Engineer: This site mixes exposed hydrophobic side chains with polar and charged ones, so a binder has to cover the greasy parts without leaving buried polar groups unpaired. The target is coagulation factor V from Scleractinia, possibly just one domain of it.

Its sequence: MVCHRPSPILLIGLLCFVLTFGEEGDNGCFEALGIQSGEFDDGEIAASSMLKNFSSTDAWCPPKVDENQYLQVDLSRKTEITKLATQGEIGSKDRHVKTYALLYSDDGKKWKQYESHGKEKIFQANNDSFTVHHNLLDKPLVTRYIRVNPRTWENAICLRLELYGCDV

The starting minibinder, 73 residues long: QENDDDYEIIQLYMEKSRKSSNIYGVLGVFKHKKTGEKKGVNARVVDGKLEPKKPVSDSIFEKLDEKVKEALQ

Backbone model:
């Protein structure tokens, strides 16, 4: 009965309606911050480039496709971030981010790379365009601004994003 | 319409709002039964009522709404 136990990846559990089980410590610092529920204004979500009429609940698919692209979230105040979830663009073509790096900033001007064990962390992300992939941060990040910087992709950069955490 | 009837829902993603306990973000993943083409449908649930982001056919709405209601039981 594989469907009984929620996995660390909530996506599998959602097909079995395991939203009520959540992750271990579902009362902790793992609440969705609200990108996909529409809690962020267009001014709080920025990108290195974007198509006309991009919205924060859409897949971000920049017209430029290279390693310098980023999707930026202004959390409006320092926030503890513990997990990310990513997804590609759902459609007839498979377009998704395969790996990404994170940058963060307290002032939107000075940016640091998120590191694990003294090295830039490259997150393994999606393997298709429609399945949500979760990445737990090795060390929680307390920051106001975060950038997701795609490093490898299939066909094009396309990314839907959610952040998880709590107020500090 | 027959082409919209050829889509089946294969995944549902729901996300409760932190700030508004009555709101969920919703994404339905549909797959065309014959071609395998996938289509994403963005919506939200407000006070238990499904609100698609863009207009959808009655067929897509009913299939998504059914799954949303199941998830909210």

Analyst: Every structure here is computed, as is every verdict on whether a mutation helps, harms or spares binding. Each mutant is built on and compared with the reference, the best design so far.

Engineer: What does Q11K/K31R do?

Analyst: The predicted effect is neutral, so the start remains the reference. In the binder's first strand, Gln11 rests against target Phe130, whereas Lys11 meets target Ile12 instead. Binder position 31, in the second strand, has no lasting contact either way.

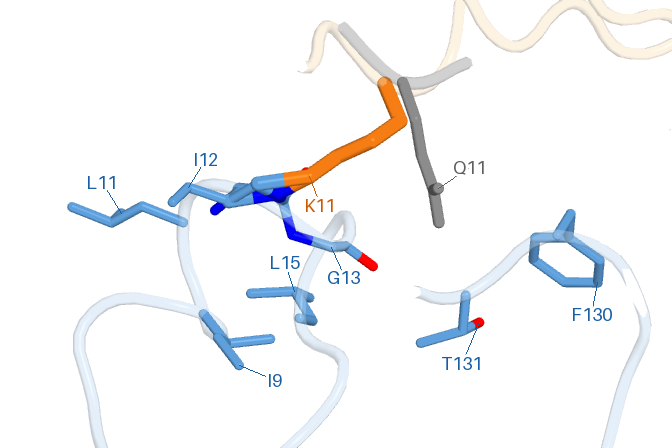
Q11K near target Ile12 and Phe130, with the old side chain gray, the new one orange and target residues blue. Here and below, any dashes link polar atoms that lie close in one sampled model; some don't hold up in repeat predictions, and the text doesn't count them.

Engineer: And Q11I/K39F/E70R?

Analyst: Predicted binding is about the same, and the reference stays. Ile11 lies on target Phe130 as glutamine does, binder position 39 still only grazes target Ile90, and helix position 70 stays off the interface. The added hydrophobic surface finds no new partner.

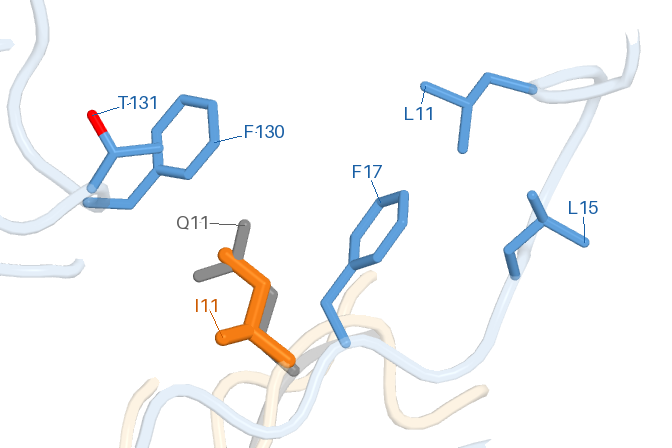
Q11I with target Phe130 and Thr131.

Engineer: How does L27R/K31R fare?

Analyst: It is a far poorer predicted binder and is dropped. Leu27, in the second strand, sits against target Ile90 and Arg160, but the mutant cannot be placed reliably. Repulsion from target Arg160 is a possible cause in this arrangement, though there are no new contacts to check that against.

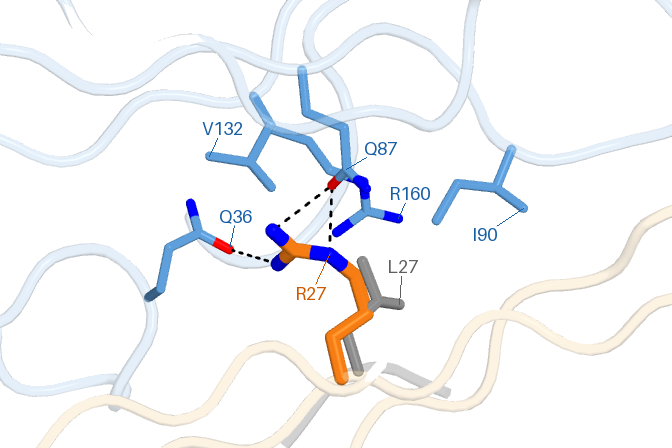
L27R with target Gln87, Ile90 and Arg160.

Engineer: What about S20D/K31R/P55K?

Analyst: The predicted effect is positive, and all three enter the reference. Binder loop position 20 loses a faint touch on target Glu39, Arg31 brushes target Leu14, and position 55 has no steady partner before or after. These contacts do not explain the gain.

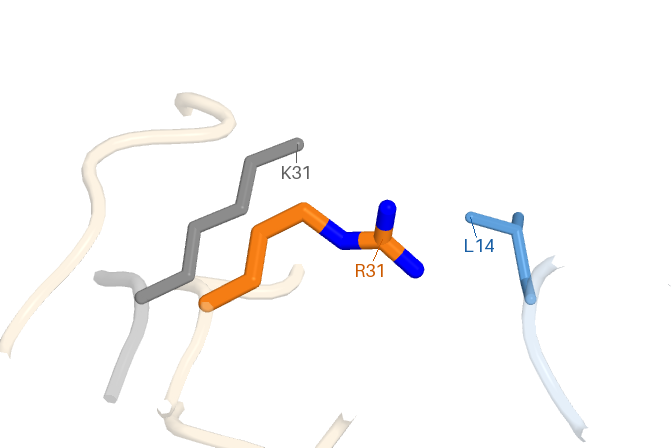
K31R with target Leu14.

Engineer: What happens with G25A/K53H?

Analyst: This is a better predicted binder and becomes the reference. Ala25 adds a methyl group against target Gln36 and Ser37, which glycine hardly reaches. Lys53 hydrogen-bonds to target Ser55 and Thr57 and forms a salt bridge with Asp58; His53 instead bonds to the backbone of target Gln36 and leans on Thr57.

The binder also shifts, and its Ile10 and Leu12 gain backbone hydrogen bonds with target Val18 and Thr20, like paired strands. A closer fit may outweigh the lost salt bridge, but neither mutation can be credited alone.

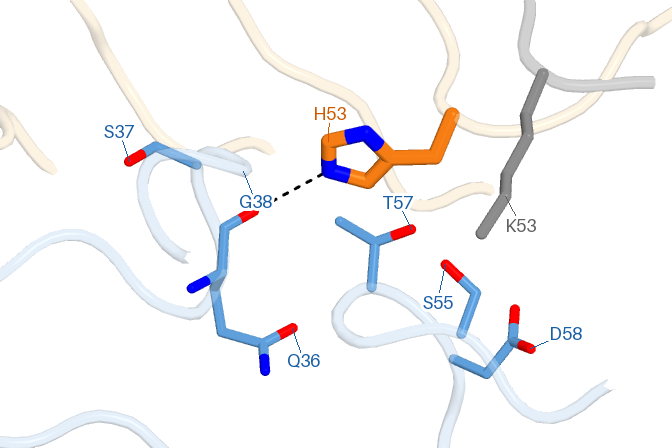
K53H with target Gln36, Ser55, Thr57 and Asp58.

Engineer: Where does M14L/Y24Q land?

Analyst: Level with the reference in predicted binding, so it is not kept. Leu14 preserves methionine's backbone bonds to target Thr20 and Gly22 and its contact with Phe21. Gln24 gives up tyrosine's contact with that phenylalanine, perhaps offset by new contacts between binder Glu15 and target Glu23.

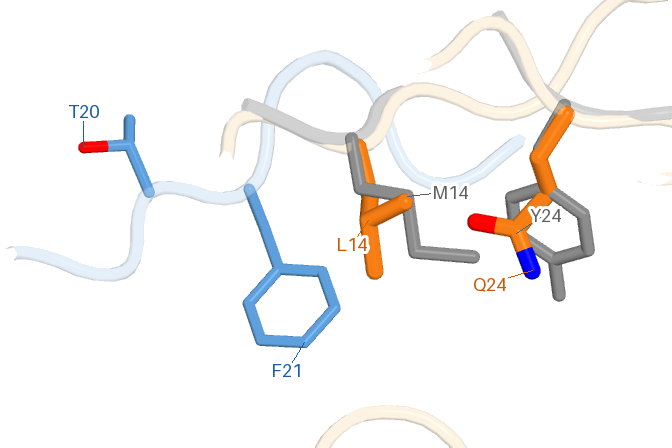
M14L/Y24Q with target Thr20 and Phe21.

Engineer: And K38Y/H53S?

Analyst: The predicted effect is strongly negative, and the reference stands. Tyr38, in the third strand, covers target Gly91 and Phe130, which lysine only skims, but Ser53 loses histidine's hold on target Gln36 and Thr57. The binder moves and its backbone pairing with target Val18 and Thr20 breaks. Those losses plausibly outweigh the aromatic contact.

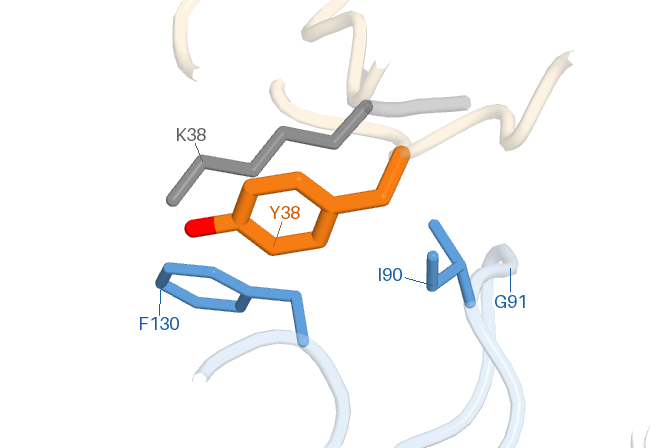
K38Y with target Ile90, Gly91 and Phe130.

Engineer: What comes of L12V/Y13R?

Analyst: A poorer predicted binder, which is set aside. Val12 still touches target Phe17 but lacks leucine's contact with Leu19 and its backbone bonds to Val18 and Thr20. Tyr13 lies on target Thr20 and Val132 and hydrogen-bonds to His134, while Arg13 makes only glancing contacts. Either mutation could be loosening the first strand.

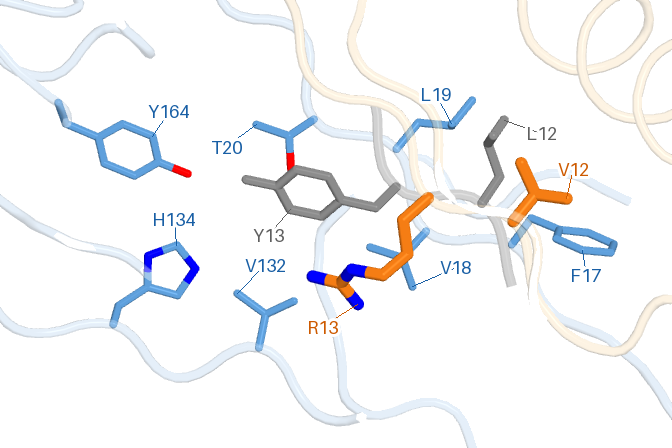
L12V/Y13R with target Phe17, Thr20, Val132 and His134.

Engineer: How about L27Y/H53M?

Analyst: Predicted binding hardly changes, and neither is carried forward. In this reference Leu27 is only loosely engaged, and the larger tyrosine reaches target Gln36, Gln87 and Val132. Met53 loses histidine's contacts with target Gln36 and Thr57, so gain and loss may cancel.

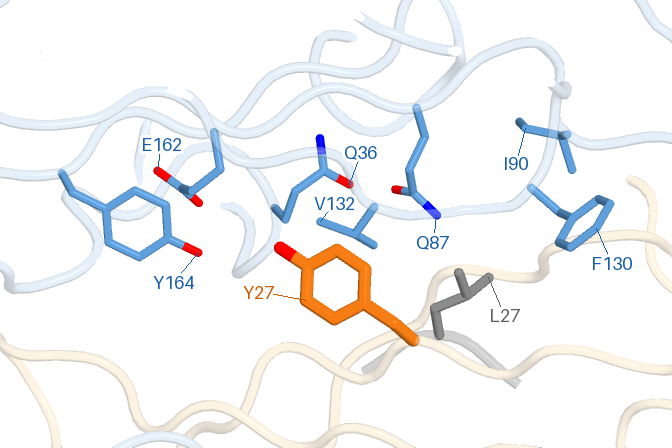
L27Y with target Gln36, Gln87 and Val132.

Engineer: What does I10T/L72Y give?

Analyst: A negative predicted effect, so the reference holds. Thr10 lacks the backbone bond that Ile10 makes to target Val18, and helix residue Tyr72 loses leucine's contact with target Phe21. Both replacements are more polar, and neither finds a new partner.

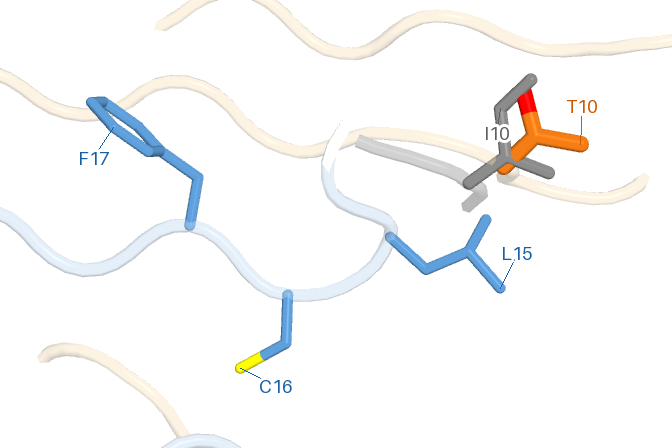
I10T with target Leu15, Cys16 and Phe17.

Engineer: And Y13G/E15F/R18S?

Analyst: That mutant is a much poorer predicted binder and is discarded. In the reference, binder Tyr13 hydrogen-bonds to target His134, Glu15 to target Tyr164, and the Arg18 backbone to that of target Ala32. No dependable complex emerges for the mutant. Glycine removes a ring and tends to destabilize strands, and phenylalanine cannot replace glutamate's hydrogen bond, but their shares of the damage are unknown.

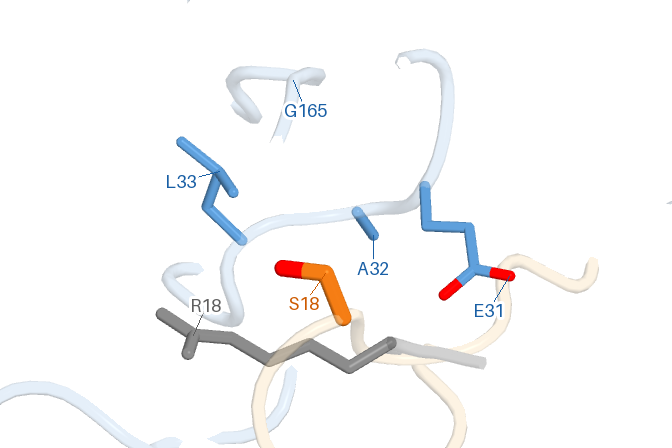
R18S with target Glu31, Ala32 and Leu33.

Engineer: How does M14I/H53K compare?

Analyst: Its predicted effect is sharply negative, and it is not kept. Ile14 loses methionine's backbone bonds to target Thr20 and Gly22 and its contact with Phe21. Lys53 trades the bond to target Gln36 for its earlier ones to Ser55, Thr57 and Asp58, while the binder shifts and unpairs from target Val18. Restoring a salt bridge apparently does not cover those losses.

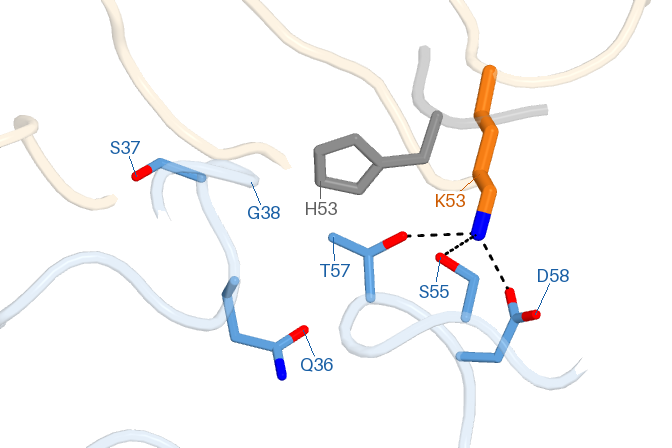
H53K with target Gln36, Ser55, Thr57 and Asp58.

Engineer: What about L27R/K54R?

Analyst: It is a better predicted binder and takes over as the reference. Where Leu27 makes only light contacts, Arg27 hydrogen-bonds to target Gln87 and the backbone of Ser129 and Phe130, despite the nearby positive charge of target Arg160. Arg54 keeps lysine's salt bridge to target Asp58.

L27R also appears in the far poorer L27R/K31R. The binder has since shifted, which may let arginine reach polar partners, although the accompanying mutations differ too.

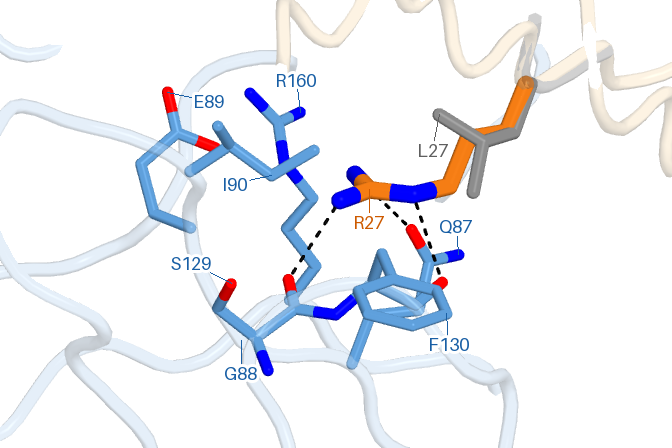
L27R with target Gln87, Ser129, Phe130 and Arg160.

Engineer: And Q11K/K38Y?

Analyst: The predicted effect is positive, and both join the reference. Glancing contacts become firm ones: Lys11 and Tyr38 both lie against target Phe130, and Lys11 hydrogen-bonds to target Thr131. The binder shifts, bringing its Val29 onto that phenylalanine and bonding its Tyr13 to the backbone of target Val132, while giving up contacts with target Phe17 and Val18.

Enclosing the exposed ring may explain the gain. Both mutations appear earlier in mutants that bring no benefit, so context seems to matter.

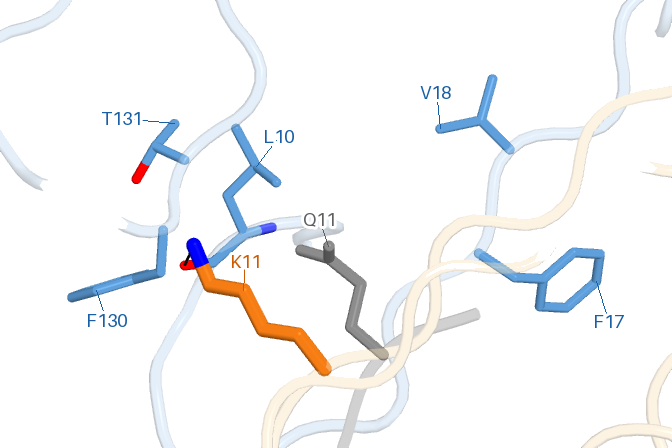
Q11K with target Phe130 and Thr131.

Engineer: What does K16Y/S17T do?

Analyst: It makes a far poorer predicted binder, leaving the reference in place. Binder position 16 only brushes target Ala32 with either side chain. Loop residue Ser17 hydrogen-bonds to target Ser37 and Glu39, whereas Thr17 merely rests on Ser37. Threonine's extra methyl may misalign the hydroxyl, though an effect of Tyr16 cannot be excluded.

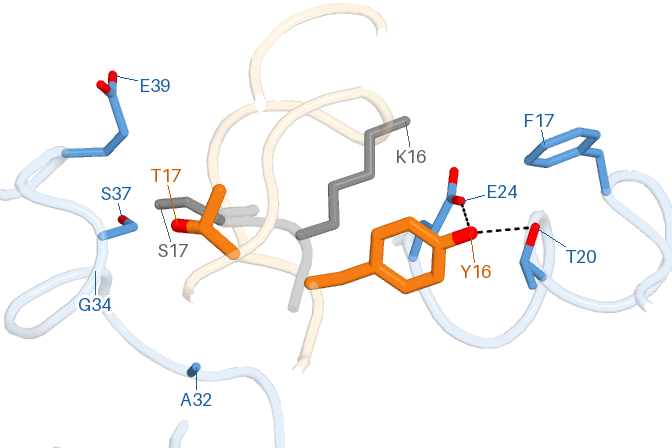
K16Y/S17T with target Ala32, Ser37 and Glu39.

Engineer: How does L12R/K16S fare?

Analyst: The predicted effect is negative, and it is dropped. Binder position 12 now has no steady contact as leucine or arginine, and position 16 still just grazes target Ala32, so direct contacts explain little. The harm may be indirect, since binder Ser17 loses its bond to target Ser37 and binder His53 lifts off that serine.

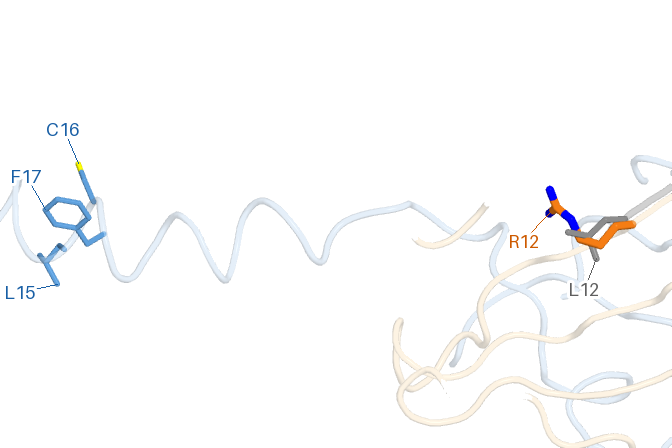
L12R with target Leu15, Cys16 and Phe17.

Engineer: What about R18M/R44K?

Analyst: Predicted binding is essentially unchanged, so the reference stays. Arg18 has a backbone bond to target Ala32 and a salt bridge to Asp167, while Met18 lies against target Glu39. Lys44 touches target Ser37 as arginine does. The salt bridge seems replaceable, as exposed ones often are.

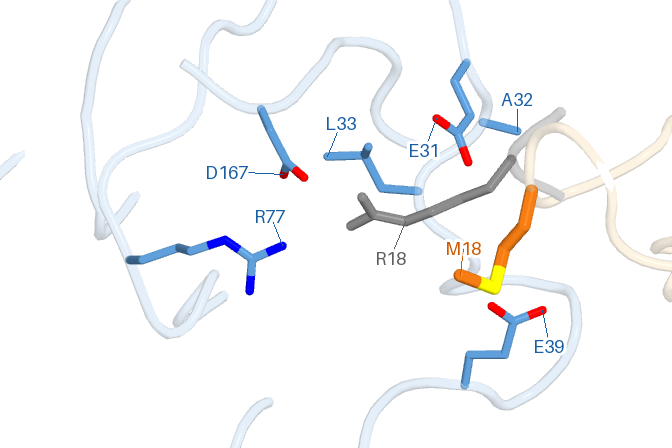
R18M with target Ala32, Glu39 and Asp167.

Engineer: And R27E/E70F?

Analyst: This is a much poorer predicted binder and is not adopted. Glu27 still hydrogen-bonds to target Gln87 but swaps arginine's contacts with Gln36 and Val132 for Ile90. Binder position 70 remains off the interface. The binder moves and its Tyr13 leaves target Val132. The shorter, oppositely charged side chain may fail to support the previous arrangement, but its effect is not isolated.

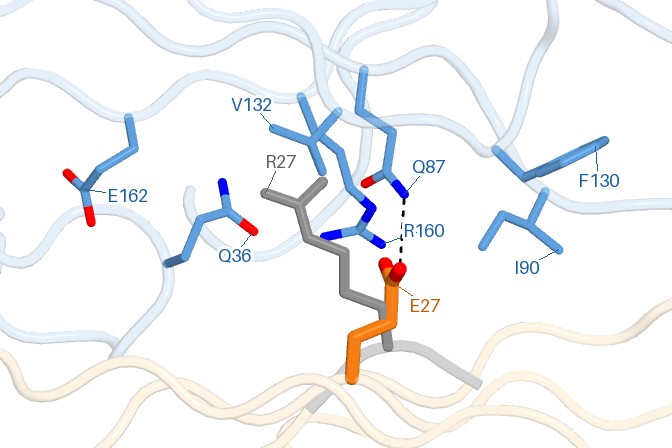
R27E with target Gln36, Gln87, Ile90 and Val132.

Engineer: Which design is best overall?

Analyst: The one carrying Q11K/S20D/G25A/L27R/K31R/K38Y/K53H/K54R/P55K. It is a far better predicted binder than the start, with a confidently modelled interface.

Its sequence: QENDDDYEIIKLYMEKSRKDSNIYAVRGVFRHKKTGEYKGVNARVVDGKLEPHRKVSDSIFEKLDEKVKEALQ

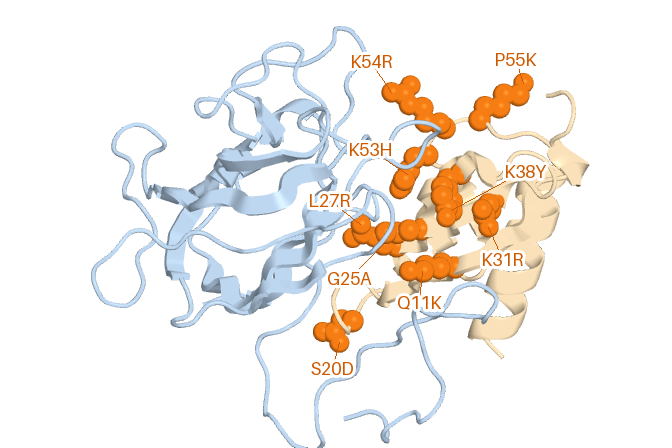
The final complex, with the target pale blue, the binder pale orange and side chains that differ from the start as orange spheres.

Engineer: So what does this target want from a binder?

Analyst: The predictions favor covering target Phe130 and Val132 with rings and aliphatic chains, here binder Lys11, Tyr13, Val29 and Tyr38. Beside them, binder position 27 suits a long hydrogen-bond donor reaching target Gln87, provided the binder sits so as to accommodate it. Around target Gln36 and Ser37, they favor small Ala25 together with His53.

Polar partners complete the modelled interface: binder Ser17 with target Ser37 and Glu39, Glu15 with target Tyr164, Asn42 with target Arg160, and a positive residue at 54 with target Asp58.

The predictions disfavor mutants that remove the binder's Tyr13 ring, disturb the Ser17 hydrogen bonds, make position 27 acidic, or replace His53 with serine or lysine. Each of those comes with other mutations, so the warnings are inferences, and a side chain is best judged in the arrangement it will actually occupy.